# Fitting a minibinder to a Runella LytTR domain

The surface this binder covers is a patch of short strands and the loops between them, where leucines and a tyrosine lie among small polar side chains and several arginines. It belongs to an HTH LytTR-type domain-containing protein from Runella, and the sequence shown may be just one domain of that protein. The binder is a helical miniprotein of 89 residues.

Target sequence: MNLLPTSPGSTVTLLKDTPGTISLLRGSVTIGYDDIVRLEGESNYTRFVLANGRTLLTSRNIGFYESLLPENFLRVHKRCILNRAYVTEKCKGYVRMSDGAEVEVARRKRRIVKTRNA

Starting binder: HRARRAREAAELEREEAELLRLFNDPELLKDPEIRSIRERFESLEREYRARARPGESFGDFFLRQFPAKGALAEIVGDFRDALARLAAQ

Folding the sequences together gives this model.
Amino acid sequence: MNLLPTSPGSTVTLLKDTPGTISLLRGSVTIGYDDIVRLEGESNYTRFVLANGRTLLTSRNIGFYESLLPENFLRVHKRCILNRAYVTEKCKGYVRMSDGAEVEVARRKRRIVKTRNA
Amino acid sequence: HRARRAREAAELEREEAELLRLFNDPELLKDPEIRSIRERFESLEREYRARARPGESFGDFFLRQFPAKGALAEIVGDFRDALARLAAQ
């Protein structure tokens, strides 16, 4: 069975050299952390909600990204990682984002949102 | 150009058929990473069936839908990496 693909490693190496960004879709898209409002999980997919109002869908589950994002990205429930920089209002049980969205915060995650006010 | 887009769509359909054939290989499916990649591909196929326009091929759907386009390319690349890893064992 001759199903060997071409070497994939070159693209990954280039992605390591771009600070302040995350590389998505195997390097075909690079976005800055500051451009991300939140991530939303959909089944096996993740939707990146961007500050310019656009979205980007990847084929990775949301948990894959949790360790790739800086500390201002908070996992507030199983289907959402939000960027604290885009929270406009903190309420009991949810936060309001700059795009008007209301994002539920799981009970065990409420301290993380409140404590990170600084 | 329409002729170039039609050729690209046909190439994507051929790639889809190849992936479907390979995902039926019981030896490859022993690998948990391959199984995970298969699940991701099947999710994309369900989206195609749910959202395609009447008469729209998989290739045309993929080229039109920006989120689906990137997701398929990601699945294909990850699958090729997994195959390379298995061949190196």

In the starting model, the binder's third helix brings R40, S43 and L44 against target N44, Y45, S59 and R60. Its fifth helix places A71, E74 and I75 around target S59, while binder D78 and D81 form salt bridges with target R26. All structures and effects described here come from computation, and none has been measured in the lab.

Each mutant is compared with the parent sequence, meaning the best design up to that point. A substitution is carried forward only if it improves on that parent.

1. What does I75H do in the binder's fifth helix? The mutant is predicted to bind worse, so I75 stays. The isoleucine rests against target S59, whereas with histidine the binder cannot be placed reliably on the target. A flat, polar ring may be a poor replacement for a branched hydrocarbon here, though there are no dependable new contacts to check that against.

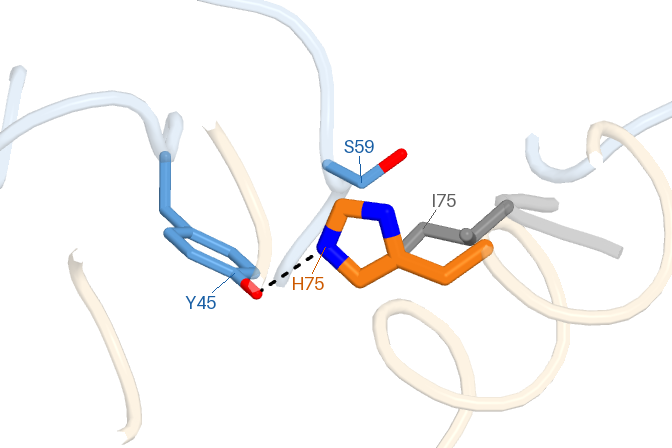
Binder substitution I75H near target Y45 and S59, with the old side chain in gray, the new one in orange and target residues in blue. In every panel, a dashed line is a polar contact in that particular model; the description keeps to bonds found in a majority of the models.

2. How does E39S, in the third helix, fare? It is computed to be favorable and joins the parent sequence. The glutamate only grazes target N44, but serine hydrogen bonds to it through both backbone and side chain. A short hydroxyl side chain plausibly lets the helix settle closer to this loop. Packing also appears elsewhere, between binder E47 and target Y45 and between binder A71 and target L57.

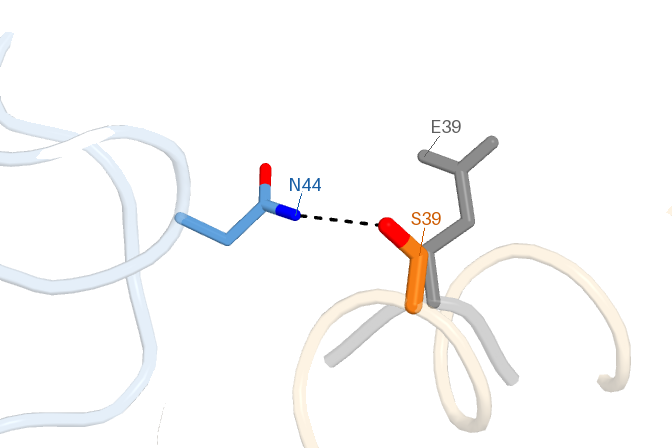
Binder substitution E39S beside target N44.

3. What happens with A71Q in the fifth helix? This mutant is predicted to bind worse and is set aside. Alanine lies against target L57 and T58. Glutamine keeps the T58 contact and hydrogen bonds to the L57 backbone, while its own backbone bonds to target S59. However, binder E47 loses its hydrogen bond and packing with target Y45, which suggests that making room for the longer side chain disturbs the neighboring interface.

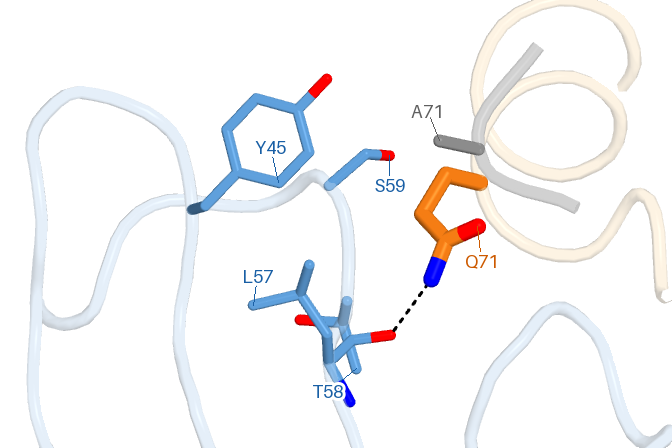
Binder substitution A71Q with target Y45, L57, T58 and S59, the old binder laid onto the new pose.

4. Does F62L, in the fourth helix, change the prediction? It is computed to be unfavorable, and F62 remains. Phenylalanine only brushes target L57, and leucine makes no lasting contact. Binder E47 also lets go of target Y45, and binder A71 of target L57. The ring may therefore matter more for supporting the binder's shape than for touching the target.

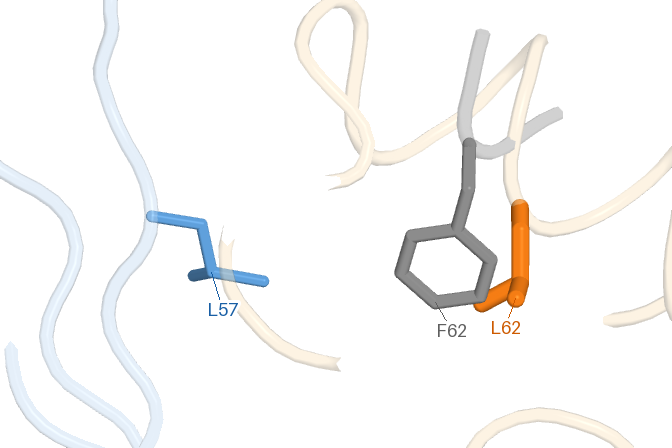
Binder substitution F62L near target L57.

5. What comes of G70D in the fifth helix? The mutant is predicted to bind worse, so glycine is kept. Glycine scarcely reaches target L25, while aspartate presses against it. More contact need not help: a carboxylate next to a leucine probably gives up some surrounding water and gets no polar partner in exchange.

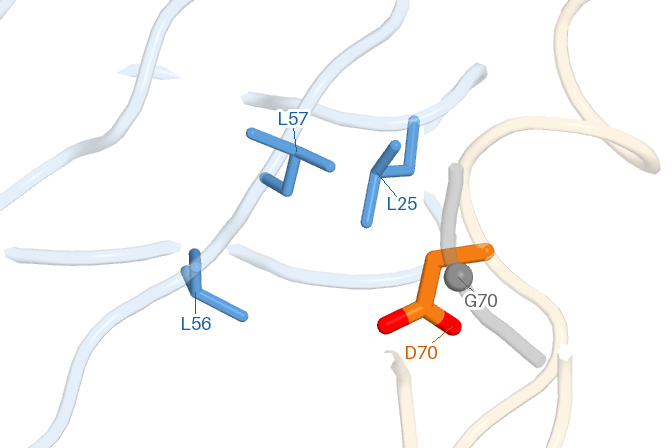
Binder substitution G70D with target L25, L56 and L57.

6. What is the effect of D60E in the fourth helix? It is computed to be favorable and is carried forward alongside E39S. Neither residue has a steady contact with the target, so the contacts do not explain the gain. Glutamate generally suits a helix better than aspartate does, which is one possible reason.

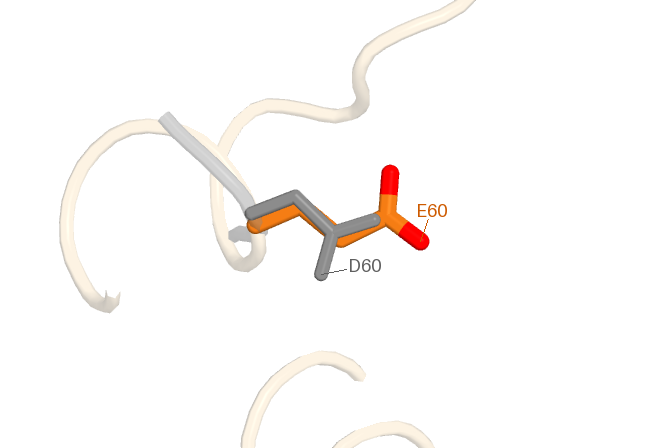
Binder substitution D60E, with no target residue close enough to be drawn.

7. How does A71Q behave with E60 in the binder? It is predicted to bind far worse, and A71 stays. Alanine in this parent fits against target L57, T58 and S59. Glutamine again touches T58 and makes hydrogen bonds with L57 and S59, and the backbone of binder R40 gains a bond to target Y45. Meanwhile, binder E47 loses both its hold on target Y45 and its salt bridge to target R47. The added hydrogen bonds apparently cannot make up for the altered fit.

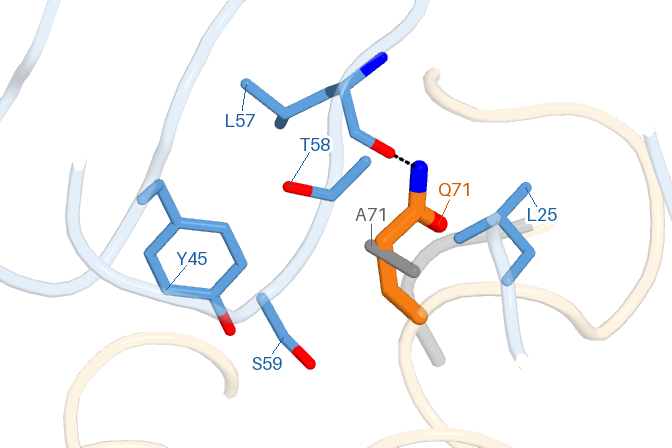
Binder substitution A71Q among target L25, Y45, L57, T58 and S59.

8. What does E47A do in the third helix? It is computed to be strongly unfavorable, leaving the parent sequence unchanged. Glutamate lies against target Y45, hydrogen bonds to it and pairs with target R47, whereas alanine hardly reaches Y45. The binder also shifts. Its R51 moves away from target R47 and pairs with target E42, and its F66 trades target R54 and L56 for L57. The penalty could reflect this rearrangement as much as the missing glutamate contacts.

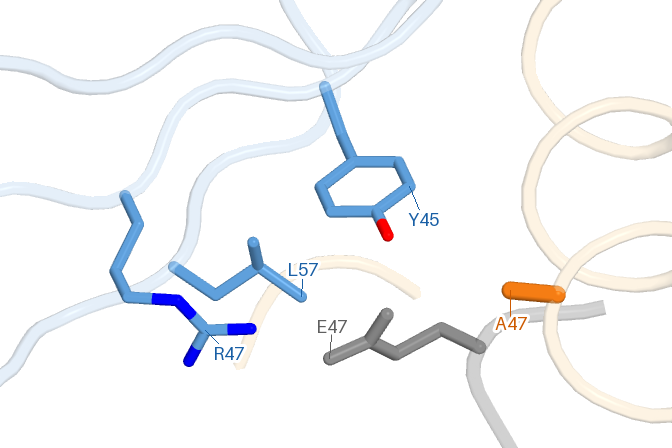
Binder substitution E47A with target Y45, R47 and L57.

9. How does E74Y, in the fifth helix, compare? The mutant is predicted to bind far worse and is dropped. Glutamate spans two target loops, lying along L25 and R26 while hydrogen bonding to the backbone and side chain of S59. With tyrosine, no trustworthy arrangement of the complex emerges. A bulky ring with a single hydroxyl probably cannot reproduce the carboxylate's grip on S59.

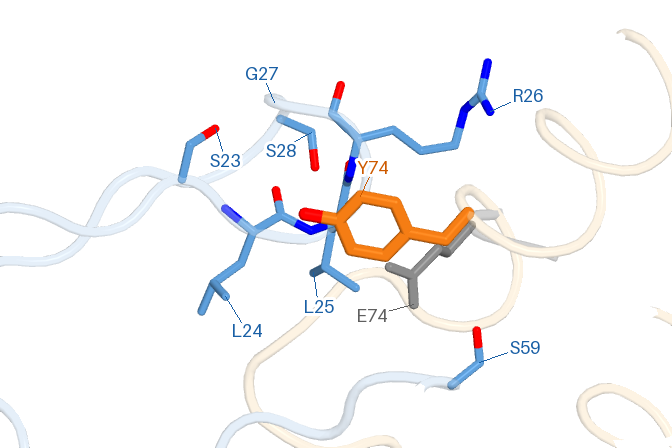
Binder substitution E74Y laid onto the parent's pose, with target residues including L25, R26 and S59.

10. What about E74M at the same position? This too is computed to be strongly unfavorable and is not kept. Methionine is flexible and fairly close to glutamate in size, so it might in principle lie along target L25 and R26, but it cannot replace the hydrogen bonds to target S59. The binder's placement becomes uncertain, suggesting that shape alone is not enough here.

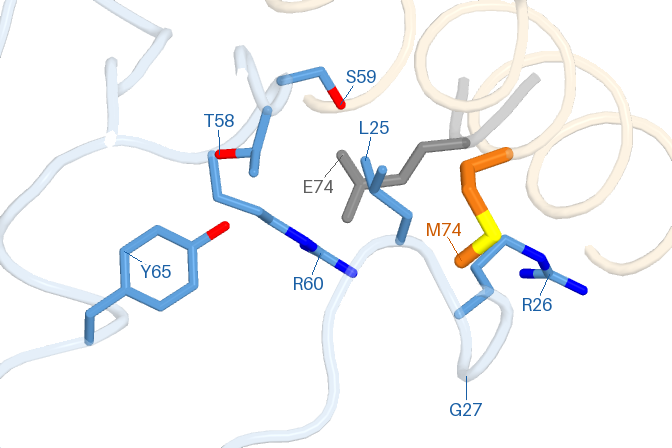
Binder substitution E74M laid onto the parent's pose, with target residues including L25, R26, S59 and R60.

11. And what does E74K give? It is predicted to bind far worse, so E74 is retained. Again the model offers no reliable placement. Lysine cannot accept hydrogen bonds from target S59, and it would bring positive charge near target R26 and R60. Aromatic, hydrophobic and basic replacements all fare badly, which points to the carboxylate as the feature that matters.

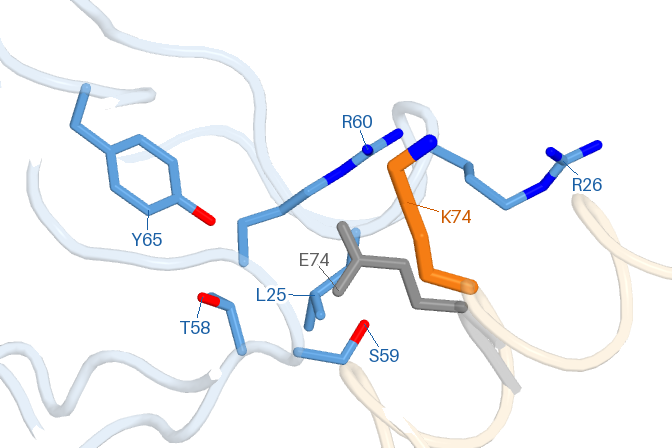
Binder substitution E74K laid onto the parent's pose, with target residues including L25, R26, S59 and R60.

12. What follows from R40Q in the third helix? The substitution is computed to be highly unfavorable, and R40 stays. Arginine hydrogen bonds to the backbone and side chain of target S59 and leans on target N44 and R60, despite sharing a charge with the latter. Glutamine removes that like-charge pairing, yet the binder no longer docks convincingly. Arginine's reach and hydrogen bond donors seem to be worth more than any repulsion costs.

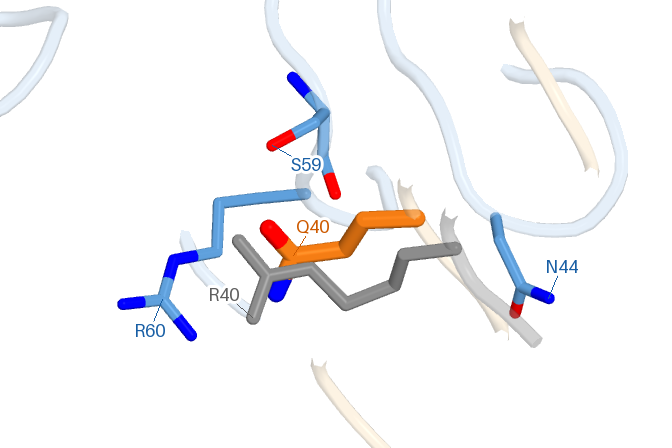
Binder substitution R40Q laid onto the parent's pose, with target N44, S59 and R60.

13. Does E16R, in the first helix, make a difference? The mutant is predicted to bind better and becomes the parent sequence. Neither glutamate nor arginine has a persistent contact with the target. A hydrogen bond does appear elsewhere, between binder S43 and target S43, but the contacts do not show how a distant charge reversal would produce it. The benefit is presumably indirect.

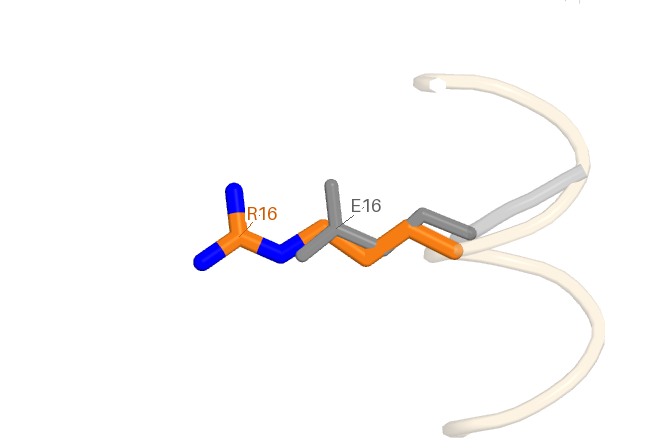
Binder substitution E16R, with no target residue near enough to appear.

14. How does A71Q fare with R16 in the binder? It is computed to be strongly unfavorable, and alanine is kept. Alanine nestles against target L57 and T58, while the glutamine mutant has no dependable position on the target. This fits the idea that the fifth helix passes too close to the target strand to house a long side chain comfortably.

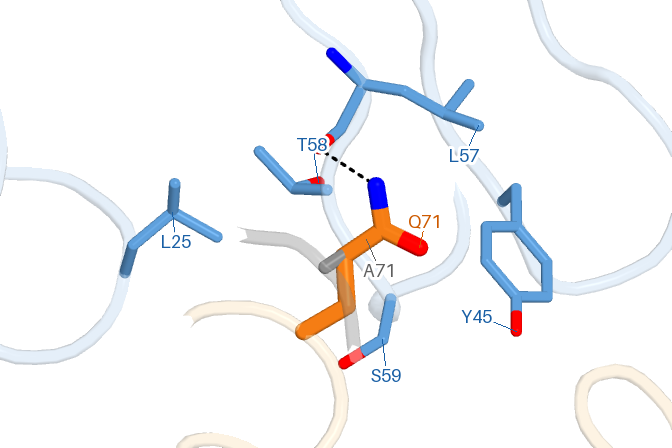
Binder substitution A71Q near target L25, Y45, L57, T58 and S59.

15. How does E47A fare with R16 in the binder? This time it is predicted to bind better, and it enters the parent sequence. Alanine gives up the hydrogen bond to target Y45 and the salt bridge to target R47, but it stays packed against the tyrosine. Binder A71 gains contact with target S59, while binder S43 loses hydrogen bonds to target S43 and N44. Only E16R separates this parent from the one used for mutant 8, and the contacts do not explain why it should reverse the result. One reading is that alanine works when it sits snugly on Y45 and is costly when the binder shifts away.

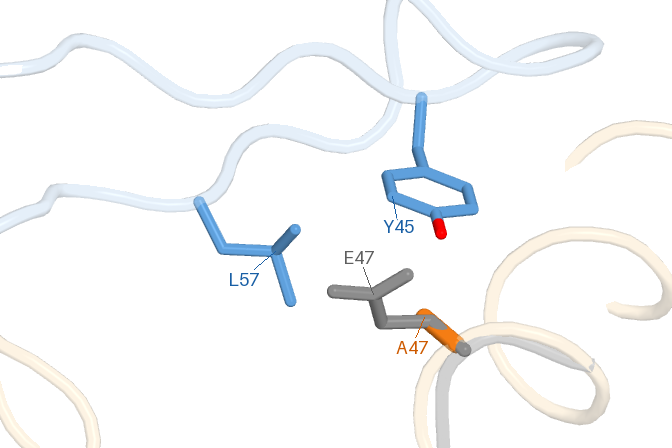
Binder substitution E47A with target Y45 and L57, the old binder laid onto the new pose.

16. What does A71Q do alongside binder A47? The mutant is predicted to bind far worse and is discarded. Alanine at position 71 touches target L57, T58 and S59, and glutamine leaves the binding geometry unresolved. This parent has no E47 to disturb, so the loss of that glutamate's contacts cannot be the whole explanation for A71Q. Crowding is the inference that fits every parent tested.

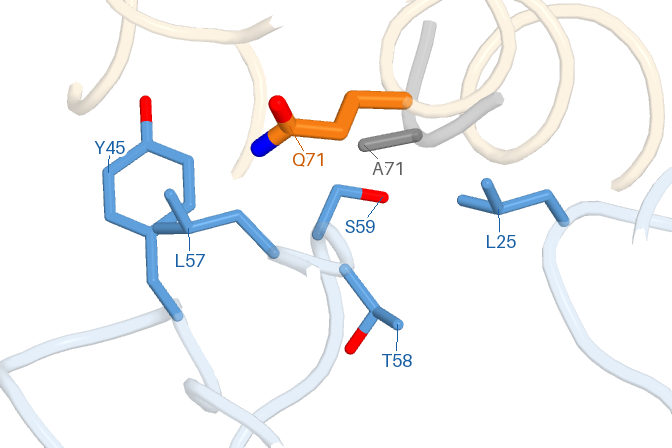
Binder substitution A71Q shown with target L25, Y45, L57, T58 and S59.

17. What is the effect of E15Q in the first helix? Predicted binding is about the same, and the parent sequence keeps E15. Neither side chain engages the target consistently, so removing this charge appears to matter little. Its neighbor at position 16 does affect the prediction, although that substitution reverses a charge outright.

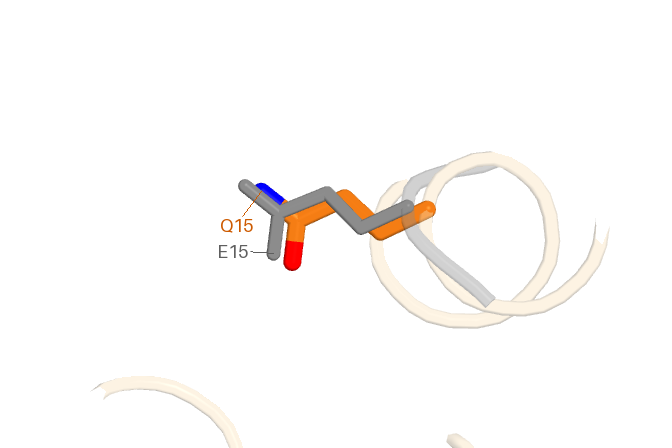
Binder substitution E15Q, with no target residue within drawing distance.

18. What does F62L do alongside binder A47? It is again computed to be unfavorable, so phenylalanine stays. The light touch on target L57 disappears. Binder F66 gains a backbone-to-backbone hydrogen bond with L57, but binder L44 and A71 both lose their packing against target S59. In both parents tested, leucine loosens contacts made by the third and fifth helices, consistent with a supporting role for the ring.

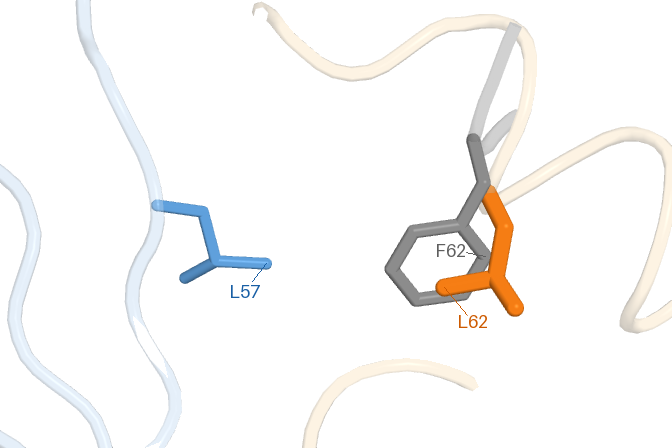
Binder substitution F62L beside target L57.

The best design overall is mutant 15, which carries E16R, E39S, E47A and D60E. It is predicted to bind far better than the starting binder, and its interface is modelled with confidence.

Final binder: HRARRAREAAELERERAELLRLFNDPELLKDPEIRSIRSRFESLERAYRARARPGESFGEFFLRQFPAKGALAEIVGDFRDALARLAAQ

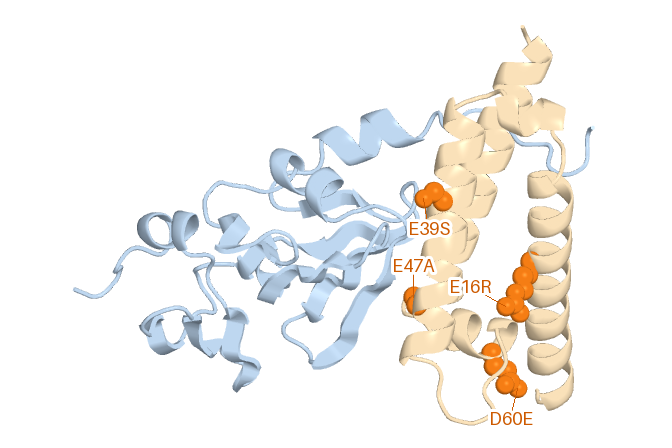
The whole final complex, with the target in pale blue, the binder in pale orange and the side chains that differ from the start as orange spheres.

So what does this target want from a binder? The predictions favor an interface centered on target S59, with an arginine at binder position 40 and a glutamate at 74 each hydrogen bonding to its backbone and side chain. Around them, they favor a small alanine at 71, isoleucine over histidine at 75, glycine over aspartate at 70, and a short serine at 39 to bond with target N44. Phenylalanine is preferred to leucine at 62, even though it makes little direct contact.

In the final model, binder D78 and D81 pair with target R26, and D78 also with target R60. Binder F66 and P67 cover a largely hydrophobic patch that includes target L25, V29, L50 and L56. Acidic and nonpolar side chains, respectively, look well matched to these spots, though no mutant tests them.

Some preferences depend on context. Alanine at binder position 47 is favored only in the parent carrying R16, where it stays against target Y45, and the computed gains from binder R16 and E60 come without steady target contacts of their own. The predictions argue most strongly against replacing the binder's R40 or E74, or putting a long side chain such as glutamine at position 71, even when it offers new hydrogen bonds.